A minibinder against a TonB-like protein from Mucilaginibacter

We start with an 86-residue minibinder, built from three helices, that lays its second helix across the strands of its target, a TonB-like protein from Mucilaginibacter. Every structure here is a computer model, and each change in binding is a prediction that no measurement has confirmed.

The target sequence is MKKNTLFIALMLLSFYGMAQKKSPFPFRGGKEHMMEFLKDSLVVSPQIMKEKATGTVVFKFTSDQLGNVTKMVLYYADDAVLVQPVIDILKKSNRKWVLPDDVKVNDYLITFTFNFNPPATANRELQKEVYNYIINRKPILFTNQAVLDLTTLLPTIVINYDLPQ

The starting binder is GRSPEAEVLMEDLERLKRKLEKVRRKIEEGKKVPGPVGPILFGMADNLIARIDNAFFLSPEEREELEKAKKEAEEILEELKKLLKQ

Co-folded model of the target and the binder:
């Protein structure tokens, strides 16, 4: 979507269109606030930075009427090292989820992708390290995945981190 | 002549293409695609695109090839979102 993109007239029309659909975003403050919170509050671990780990993590989580995260199920991770920061940020999101009226619990699918920003200076040792990481990592897949009725699919959260010097 | 680094990226693109074809086939057959499949494949495509952007020491030929591969991965991502209604 879009780029500087925000125009005052278009913003007003977009707001009206969202109200017309009667399907408010399930996070306090809306989609943009959720994206900012998750991106800004996630702490990339020292092990991720040391290993230069990248990849995707997919979780299902459940929220209750108080907006608390009461269950988490890992569905996929490119690397186990990526998982704990996602668990941590989902716990920090307690009291932030908003359920539709008359719904006691809701399930969500959320995806985090971890990348490092391009390094200021490329070098052959980094290139080789990245290659070796990719060919040796061990993805985790939860293979007994039922069809998830009534599961809210959240936007993908992209986490970019700087490589340590 | 591709470097090993470029070869892995191209292999991952081919793997992503095969997964797209599986999704297409399930949908054409009227079968349900498990809920996590979409998010997993979206993440794989996004990560492949980022890895291509971070590829180093490419010959001019490898750069051209990987830029085409990046475009293909972007198209696969867009198609998967349409097929799985994100």
């Amino acid at each position: 979507m879009k780029k500087n993109t925000l125009f005052i007239a278009l913003m007003l029309l977009s707001f009206y269109g969202m109200a017309q659909k009667k399907s408010p975003f399930p996070f306090r403050g809306g989609k943009e606030h959720m994206m900012e919170f998750l991106k800004d509050s996630l702490v990339v671990s020292p092990q991720i930075m040391k290993e230069k780990a990248t990849g995707t993590v997919v979780f299902k989580f459940t929220s209750d009427q108080l907006g608390n995260v009461t269950k988490m199920v890992l569905y996929y991770a490119d690397d186990a090292v990526l998982v704990q920061p996602v668990i941590d940020i989902l716990k920090k999101s307690n009291r932030k989820w908003v359920l539709p009226d008359d719904v006691k619990v809701n399930d969500y699918l959320i995806t985090f992708t971890f990348n490092f920003n391009p390094p200021a200076t490329a070098n052959r040792e980094l290139q080789k390290e990245v290659y070796n990481y990719i060919i040796n990592r061990k993805p985790i897949l939860f293979t007994n995945q039922a069809v998830l009725d009534l599961t809210t699919l959240l936007p993908t959260i992209v986490i970019n981190y700087d490589l340590p010097q | 002549g591709r470097s090993p680094e470029a070869e892995v990226l191209m292999e991952d693109l081919e793997r992503l293409k095969r997964k797209l074809e599986k999704v297409r086939r399930k949908i054409e057959e009227g079968k349900k695609v498990p809920g996590p499949v979409g998010p997993i494949l979206f993440g794989m495509a996004d990560n492949l695109i980022a890895r291509i952007d971070n590829a180093f020491f490419l010959s001019p030929e490898e750069r051209e090839e990987l830029e085409k591969a990046k475009k293909e991965a972007e198209e696969i991502l867009e198609e998967l979102k349409k097929l799985l209604k994100q």

Along that second helix, the binder's Pro36, Ile40 and Met44 rest on the target's Tyr75 and Tyr76, while Gly43, Asn47 and Asn54 hydrogen bond to target strands. In the following loop, the binder's Phe56 and Phe57 lie against the target around Ala122 and Gln127. The first helix meets the target's Tyr131.

1. We begin with glutamine in place of the binder's Gly43, whose backbone hydrogen bonds to the target's Thr56. With this mutation, the binder's predicted hold loosens sharply. The model finds no reliable way to seat the mutant. Glycine has no side chain, and the likely explanation is that the helix passes too close to the target here to accommodate glutamine.

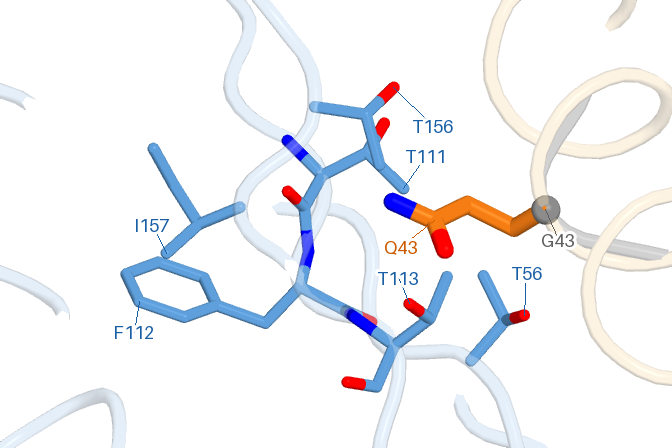
Glutamine in place of Gly43, laid onto the earlier pose near the target's Thr56, Thr111 and Thr113, with the old residue gray, the new one orange and the target blue. In every panel, a dashed line is a polar contact in that particular model; the text follows the consensus of the predictions, so the two can differ.

2. Next comes isoleucine in place of the binder's Met44, which packs against the target's Tyr76. In the model, the binder appears to match the best design so far, still the starting one. Isoleucine also reaches Tyr76, although the binder's Asn47 loses its hydrogen bonds to the target's Thr56. One greasy side chain seems about as useful here as the other, and methionine stays.

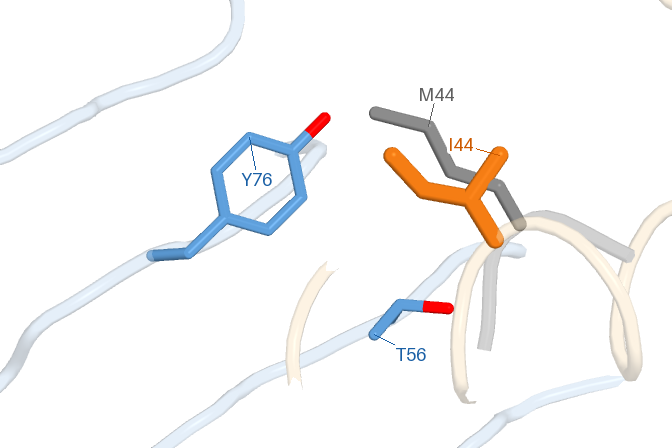
Isoleucine in place of Met44, with the target's Thr56 and Tyr76.

3. Now we try valine in place of the binder's Ile40, which sits on the target's Val58 and Tyr76. When this mutation is introduced, predicted binding is weakened. Valine touches the same residues, and the binder's Lys32 gains a salt bridge to the target's Asp149, but the binder's Asn47 lets go of the backbone of the target's Thr56. Being a carbon shorter, valine probably fills this hydrophobic patch less well. We keep isoleucine.

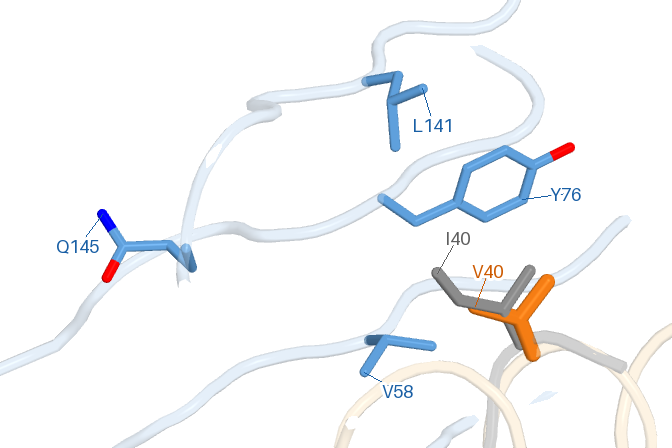
Valine in place of Ile40, with the target's Val58, Tyr76, Leu141 and Gln145.

4. Here we have phenylalanine in place of Lys32, a binder loop residue that leans on the target's Val147. The mutant is predicted to engage the target more strongly than the best design so far, and we carry it forward. Yet the new ring makes no lasting contact with the target. Elsewhere, the binder's Pro36 picks up the target's Leu109, and the binder's Asp46 hydrogen bonds to the target's Thr113, while some other packing is lost. The benefit may be indirect, through how the loop positions the second helix.

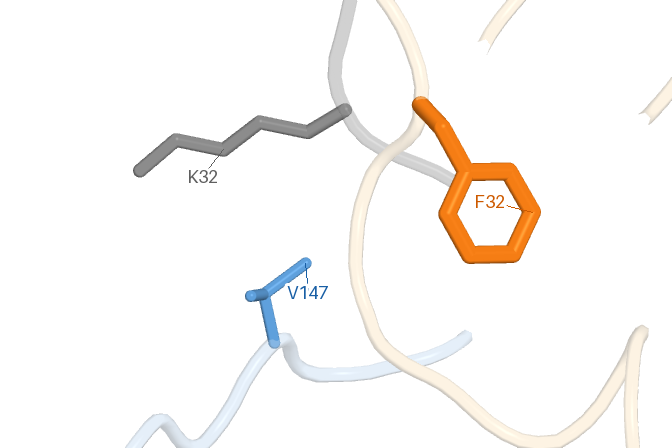
Phenylalanine in place of Lys32, with the target's Val147.

5. Take tyrosine in place of the binder's Phe56, which now rests on the target's Ala122. Computed binding after this mutation is far worse than that of the best design so far. Tyrosine still meets Ala122, and its backbone hydrogen bonds to the target's Gln127, but the bond from the binder's Asp46 to the target's Thr113 disappears. The added hydroxyl may be poorly accommodated, though the contacts hardly explain so large a drop.

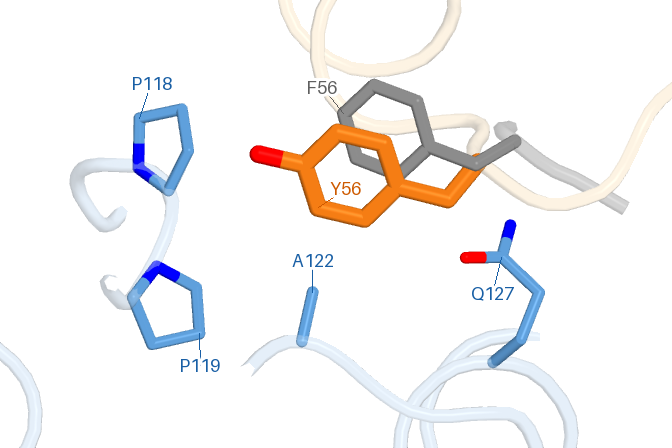
Tyrosine in place of Phe56, with the target's Pro118, Pro119, Ala122 and Gln127.

6. Next door, we put glycine in place of the binder's Phe57, whose ring covers the target's Ala122, Asn123, Arg124 and Gln127. The modelled grip on the target becomes much looser. Glycine only grazes Gln127, and although the binder's Phe56 gains some packing, its Asp46 and Asn47 both lose hydrogen bonds. Removing the ring presumably uncovers this surface and leaves the loop more flexible.

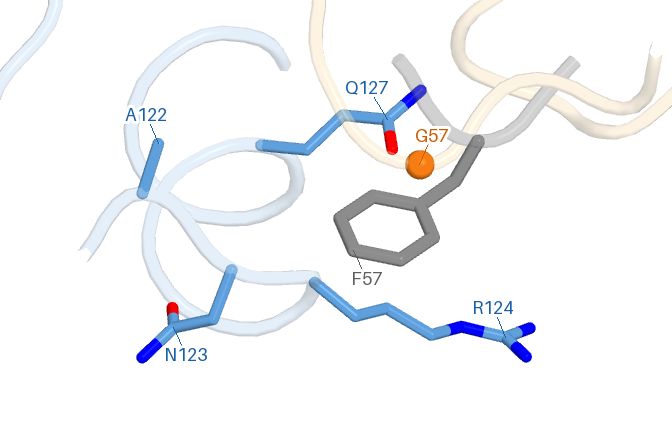
Glycine in place of Phe57, with the target's Ala122, Asn123, Arg124 and Gln127.

7. On the first helix, we try lysine in place of the binder's Glu5, which lies against the target's Tyr131. The mutant appears, by prediction, to fall far short of the best design so far. The binder shifts, lysine finds no stable partner, and the binder's Pro4 and Val8 also leave Tyr131. The nearby target helix carries the positive Arg124 and Lys128, so charge repulsion may contribute.

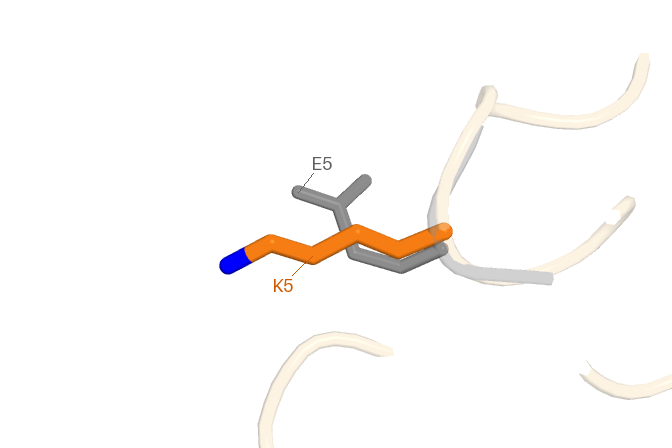
Lysine in place of Glu5, with the old binder laid onto the new pose and no target residue near enough to draw.

8. We return to the binder's Met44, still packed against the target's Tyr76, and put histidine in its place. When this mutation enters the best design so far, predicted binding is greatly improved, and we build on it from here. Histidine keeps the packing and adds hydrogen bonds to the target's Tyr76 and Asp78. The binder's Phe42 also reaches the target's Thr156, though its Ile40 slips off the target's Val58. The site seems to reward a ring that can both pack and hydrogen bond, which neither methionine nor isoleucine offers.

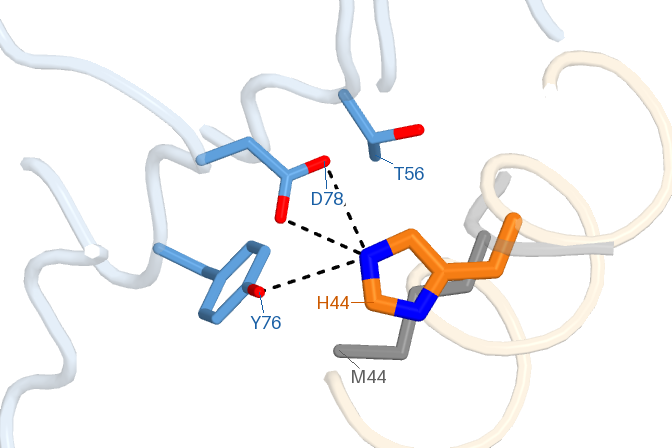
Histidine in place of Met44, with the target's Thr56, Tyr76 and Asp78.

9. With His44 present, we again try lysine in place of the binder's Glu5, which still touches the target's Tyr131. This mutant is computed to engage the target far less strongly than the best design so far. Lysine now packs on the target's Lys128 and Tyr131, but the binder's Pro4 loses Tyr131, and contacts along the second helix go too. Putting like charges together is a plausible part of the cost.

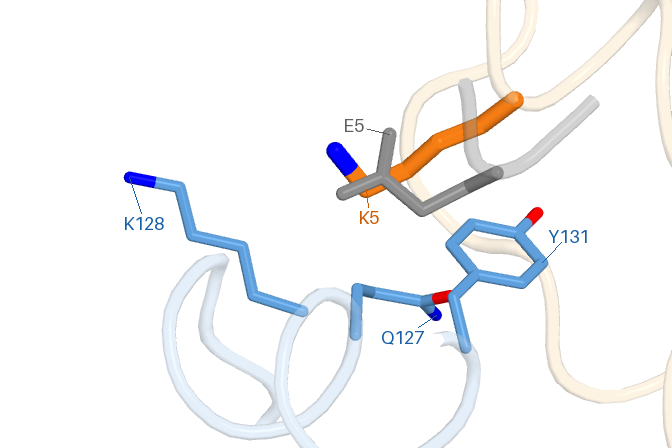
Lysine in place of Glu5, with the target's Gln127, Lys128 and Tyr131.

10. Consider asparagine in place of the binder's Ile40, which now rests on the target's Tyr76. Predicted binding is far worse than that of the best design so far, and no dependable pose emerges. Asparagine is similar in size but polar, and burying an amide without partners is costly. Together with the valine mutant, this suggests that the position needs both bulk and hydrophobicity.

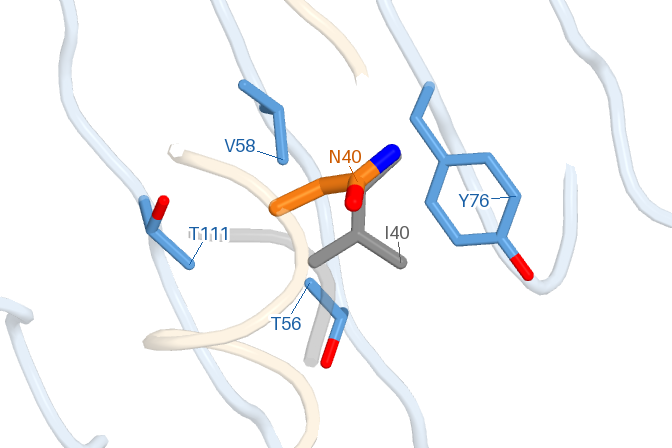
Asparagine in place of Ile40, with the target's Thr56, Val58, Tyr76 and Thr111.

11. Now we put tyrosine in place of the binder's Phe57, which lies over the target's Ala122, Asn123 and Arg124. The binder's predicted hold loosens. Tyrosine keeps that packing and even hydrogen bonds to the backbone of Ala122 and Arg124, but the binder's Phe42 and Asp46 lose the target's Thr156 and Thr113, respectively. Satisfying the hydroxyl may pull the binder slightly out of position, so a local gain need not help overall.

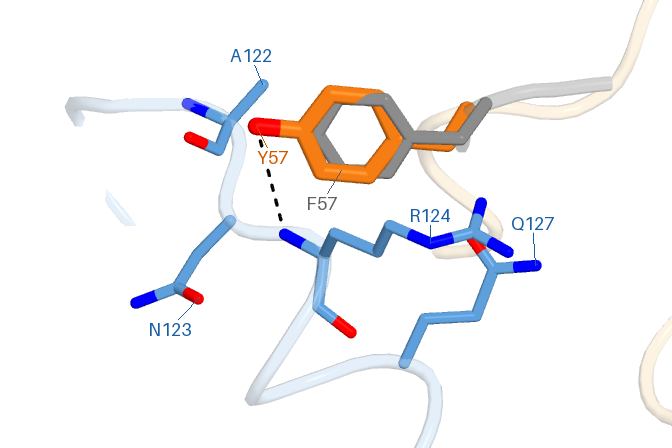
Tyrosine in place of Phe57, with the target's Ala122, Asn123, Arg124 and Gln127.

12. Next is lysine in place of Pro34, a binder loop residue with no consistent target contact. In the model, the mutant appears to underperform the best design so far by a wide margin. Lysine just brushes the target's Leu148, Asp149 and Leu150. The binder moves, making new contacts around this loop while its first helix leaves the target's Tyr131. Proline's rigidity probably helps set the loop's shape, and with it the pose.

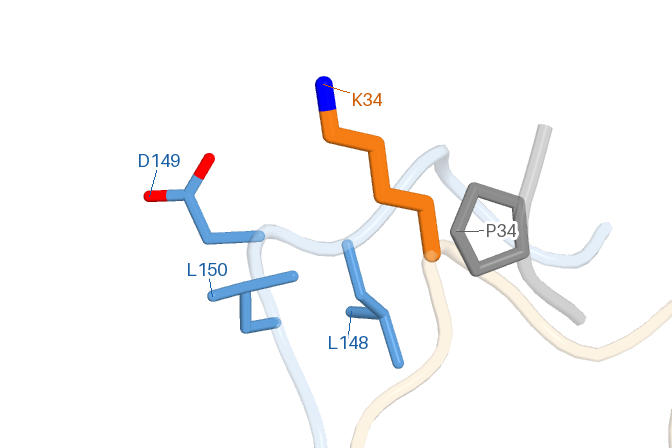
Lysine in place of Pro34, with the target's Leu148, Asp149 and Leu150.

13. We try tyrosine in place of the binder's Phe42, which packs against the target's Thr156. When this mutation is introduced, predicted binding is left essentially unchanged. Tyrosine meets the same threonine, and the other contacts persist. The hydroxyl apparently has room but nothing to contribute, and we stay with phenylalanine.

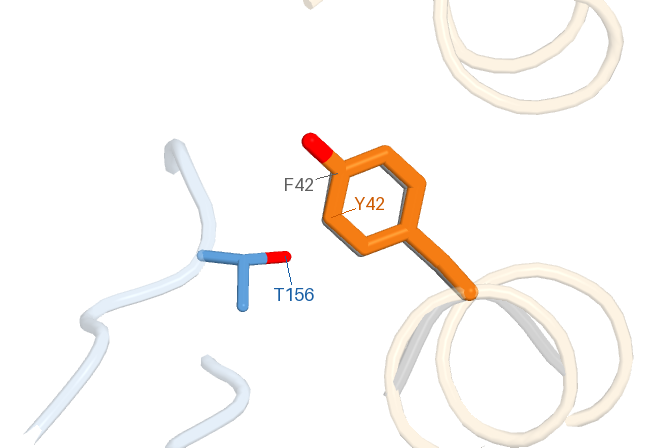
Tyrosine in place of Phe42, with the target's Thr156.

14. Here is methionine in place of the binder's Phe57, the ring over the target's Ala122, Asn123 and Arg124. This mutant is expected to engage the target much less strongly than the best design so far. Methionine reaches only Asn123. Since glycine and methionine both cost more than tyrosine, a broad aromatic face seems to matter here, beyond hydrophobicity alone.

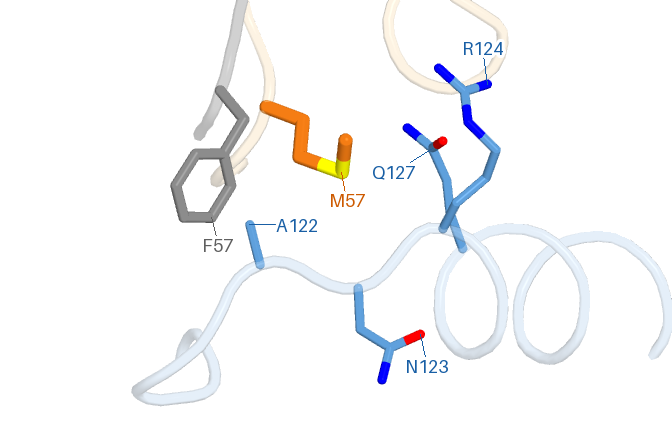
Methionine in place of Phe57, with the old binder laid onto the new pose beside the target's Ala122, Asn123, Arg124 and Gln127.

15. Now take aspartate in place of the binder's Glu5, which rests on the target's Tyr131. Modelled binding is far worse than that of the best design so far. Aspartate forms a salt bridge with the target's Arg124, but neither it nor the binder's Pro4 packs on Tyr131. Negative charge alone is therefore not enough, and glutamate's extra length probably matters too. Every mutant at this position separates Pro4 from Tyr131.

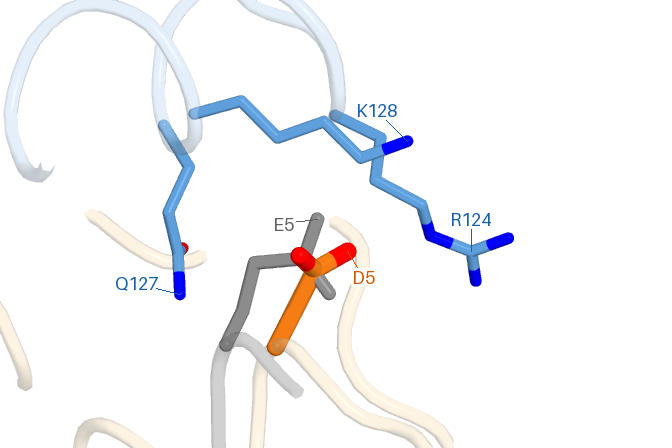
Aspartate in place of Glu5, with the old binder laid onto the new pose beside the target's Arg124, Gln127 and Lys128.

16. We put proline in place of the binder's Ala50, which sits against the target's Asn115. With this mutation, the predicted hold loosens greatly. Proline scarcely meets Asn115, and the binder's Asp46 loses its hydrogen bonds to the target's Thr113 and Asn115. Proline cannot donate a backbone hydrogen bond, so it likely distorts the helix that carries much of the interface.

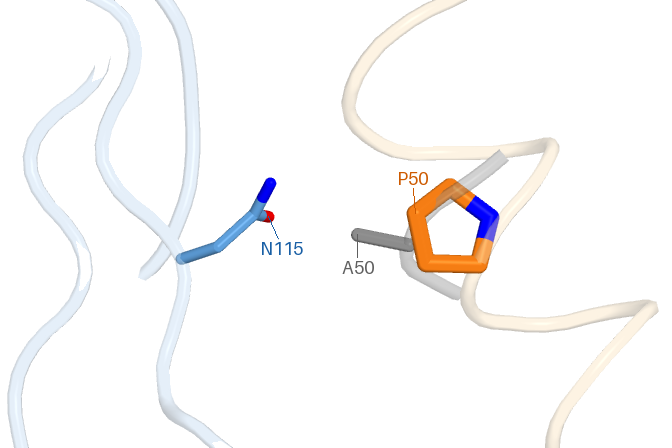
Proline in place of Ala50, with the target's Asn115.

The best design overall has phenylalanine in place of Lys32 and histidine in place of Met44. It has a confidently modelled interface and is predicted to bind far better than the starting design.

Its sequence is GRSPEAEVLMEDLERLKRKLEKVRRKIEEGKFVPGPVGPILFGHADNLIARIDNAFFLSPEEREELEKAKKEAEEILEELKKLLKQ

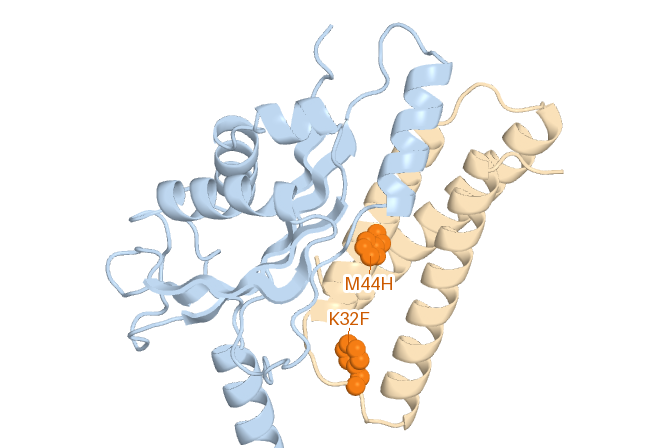
The final complex, with the target pale blue, the binder pale orange, and the mutated side chains Phe32 and His44 as orange spheres.

So what does this target want? The predictions favor an unbroken helix across its strands, with glycine at binder position 43 and alanine at 50 allowing a close approach. The binder's Asp46, Asn47 and Asn54 supply hydrogen bonds there, though none is tested by mutation. Beside the target's Tyr76, the predictions favor a full-sized hydrophobic side chain, isoleucine, at 40, and histidine at 44, where it also bonds to the target's Asp78.

Toward the target's Ala122, they favor phenylalanine at binder positions 56 and 57, and against the target's Tyr131, glutamate at 5, flanked by Pro4 and Val8. Either phenylalanine or tyrosine serves at 42. The binder's Phe32 and Pro34 seem to help indirectly. They argue against bulk at 43, a smaller or polar residue at 40, proline at 50, a hydroxyl at 56 or 57, loss of the ring at 57, lysine at 34, and lysine or aspartate at 5.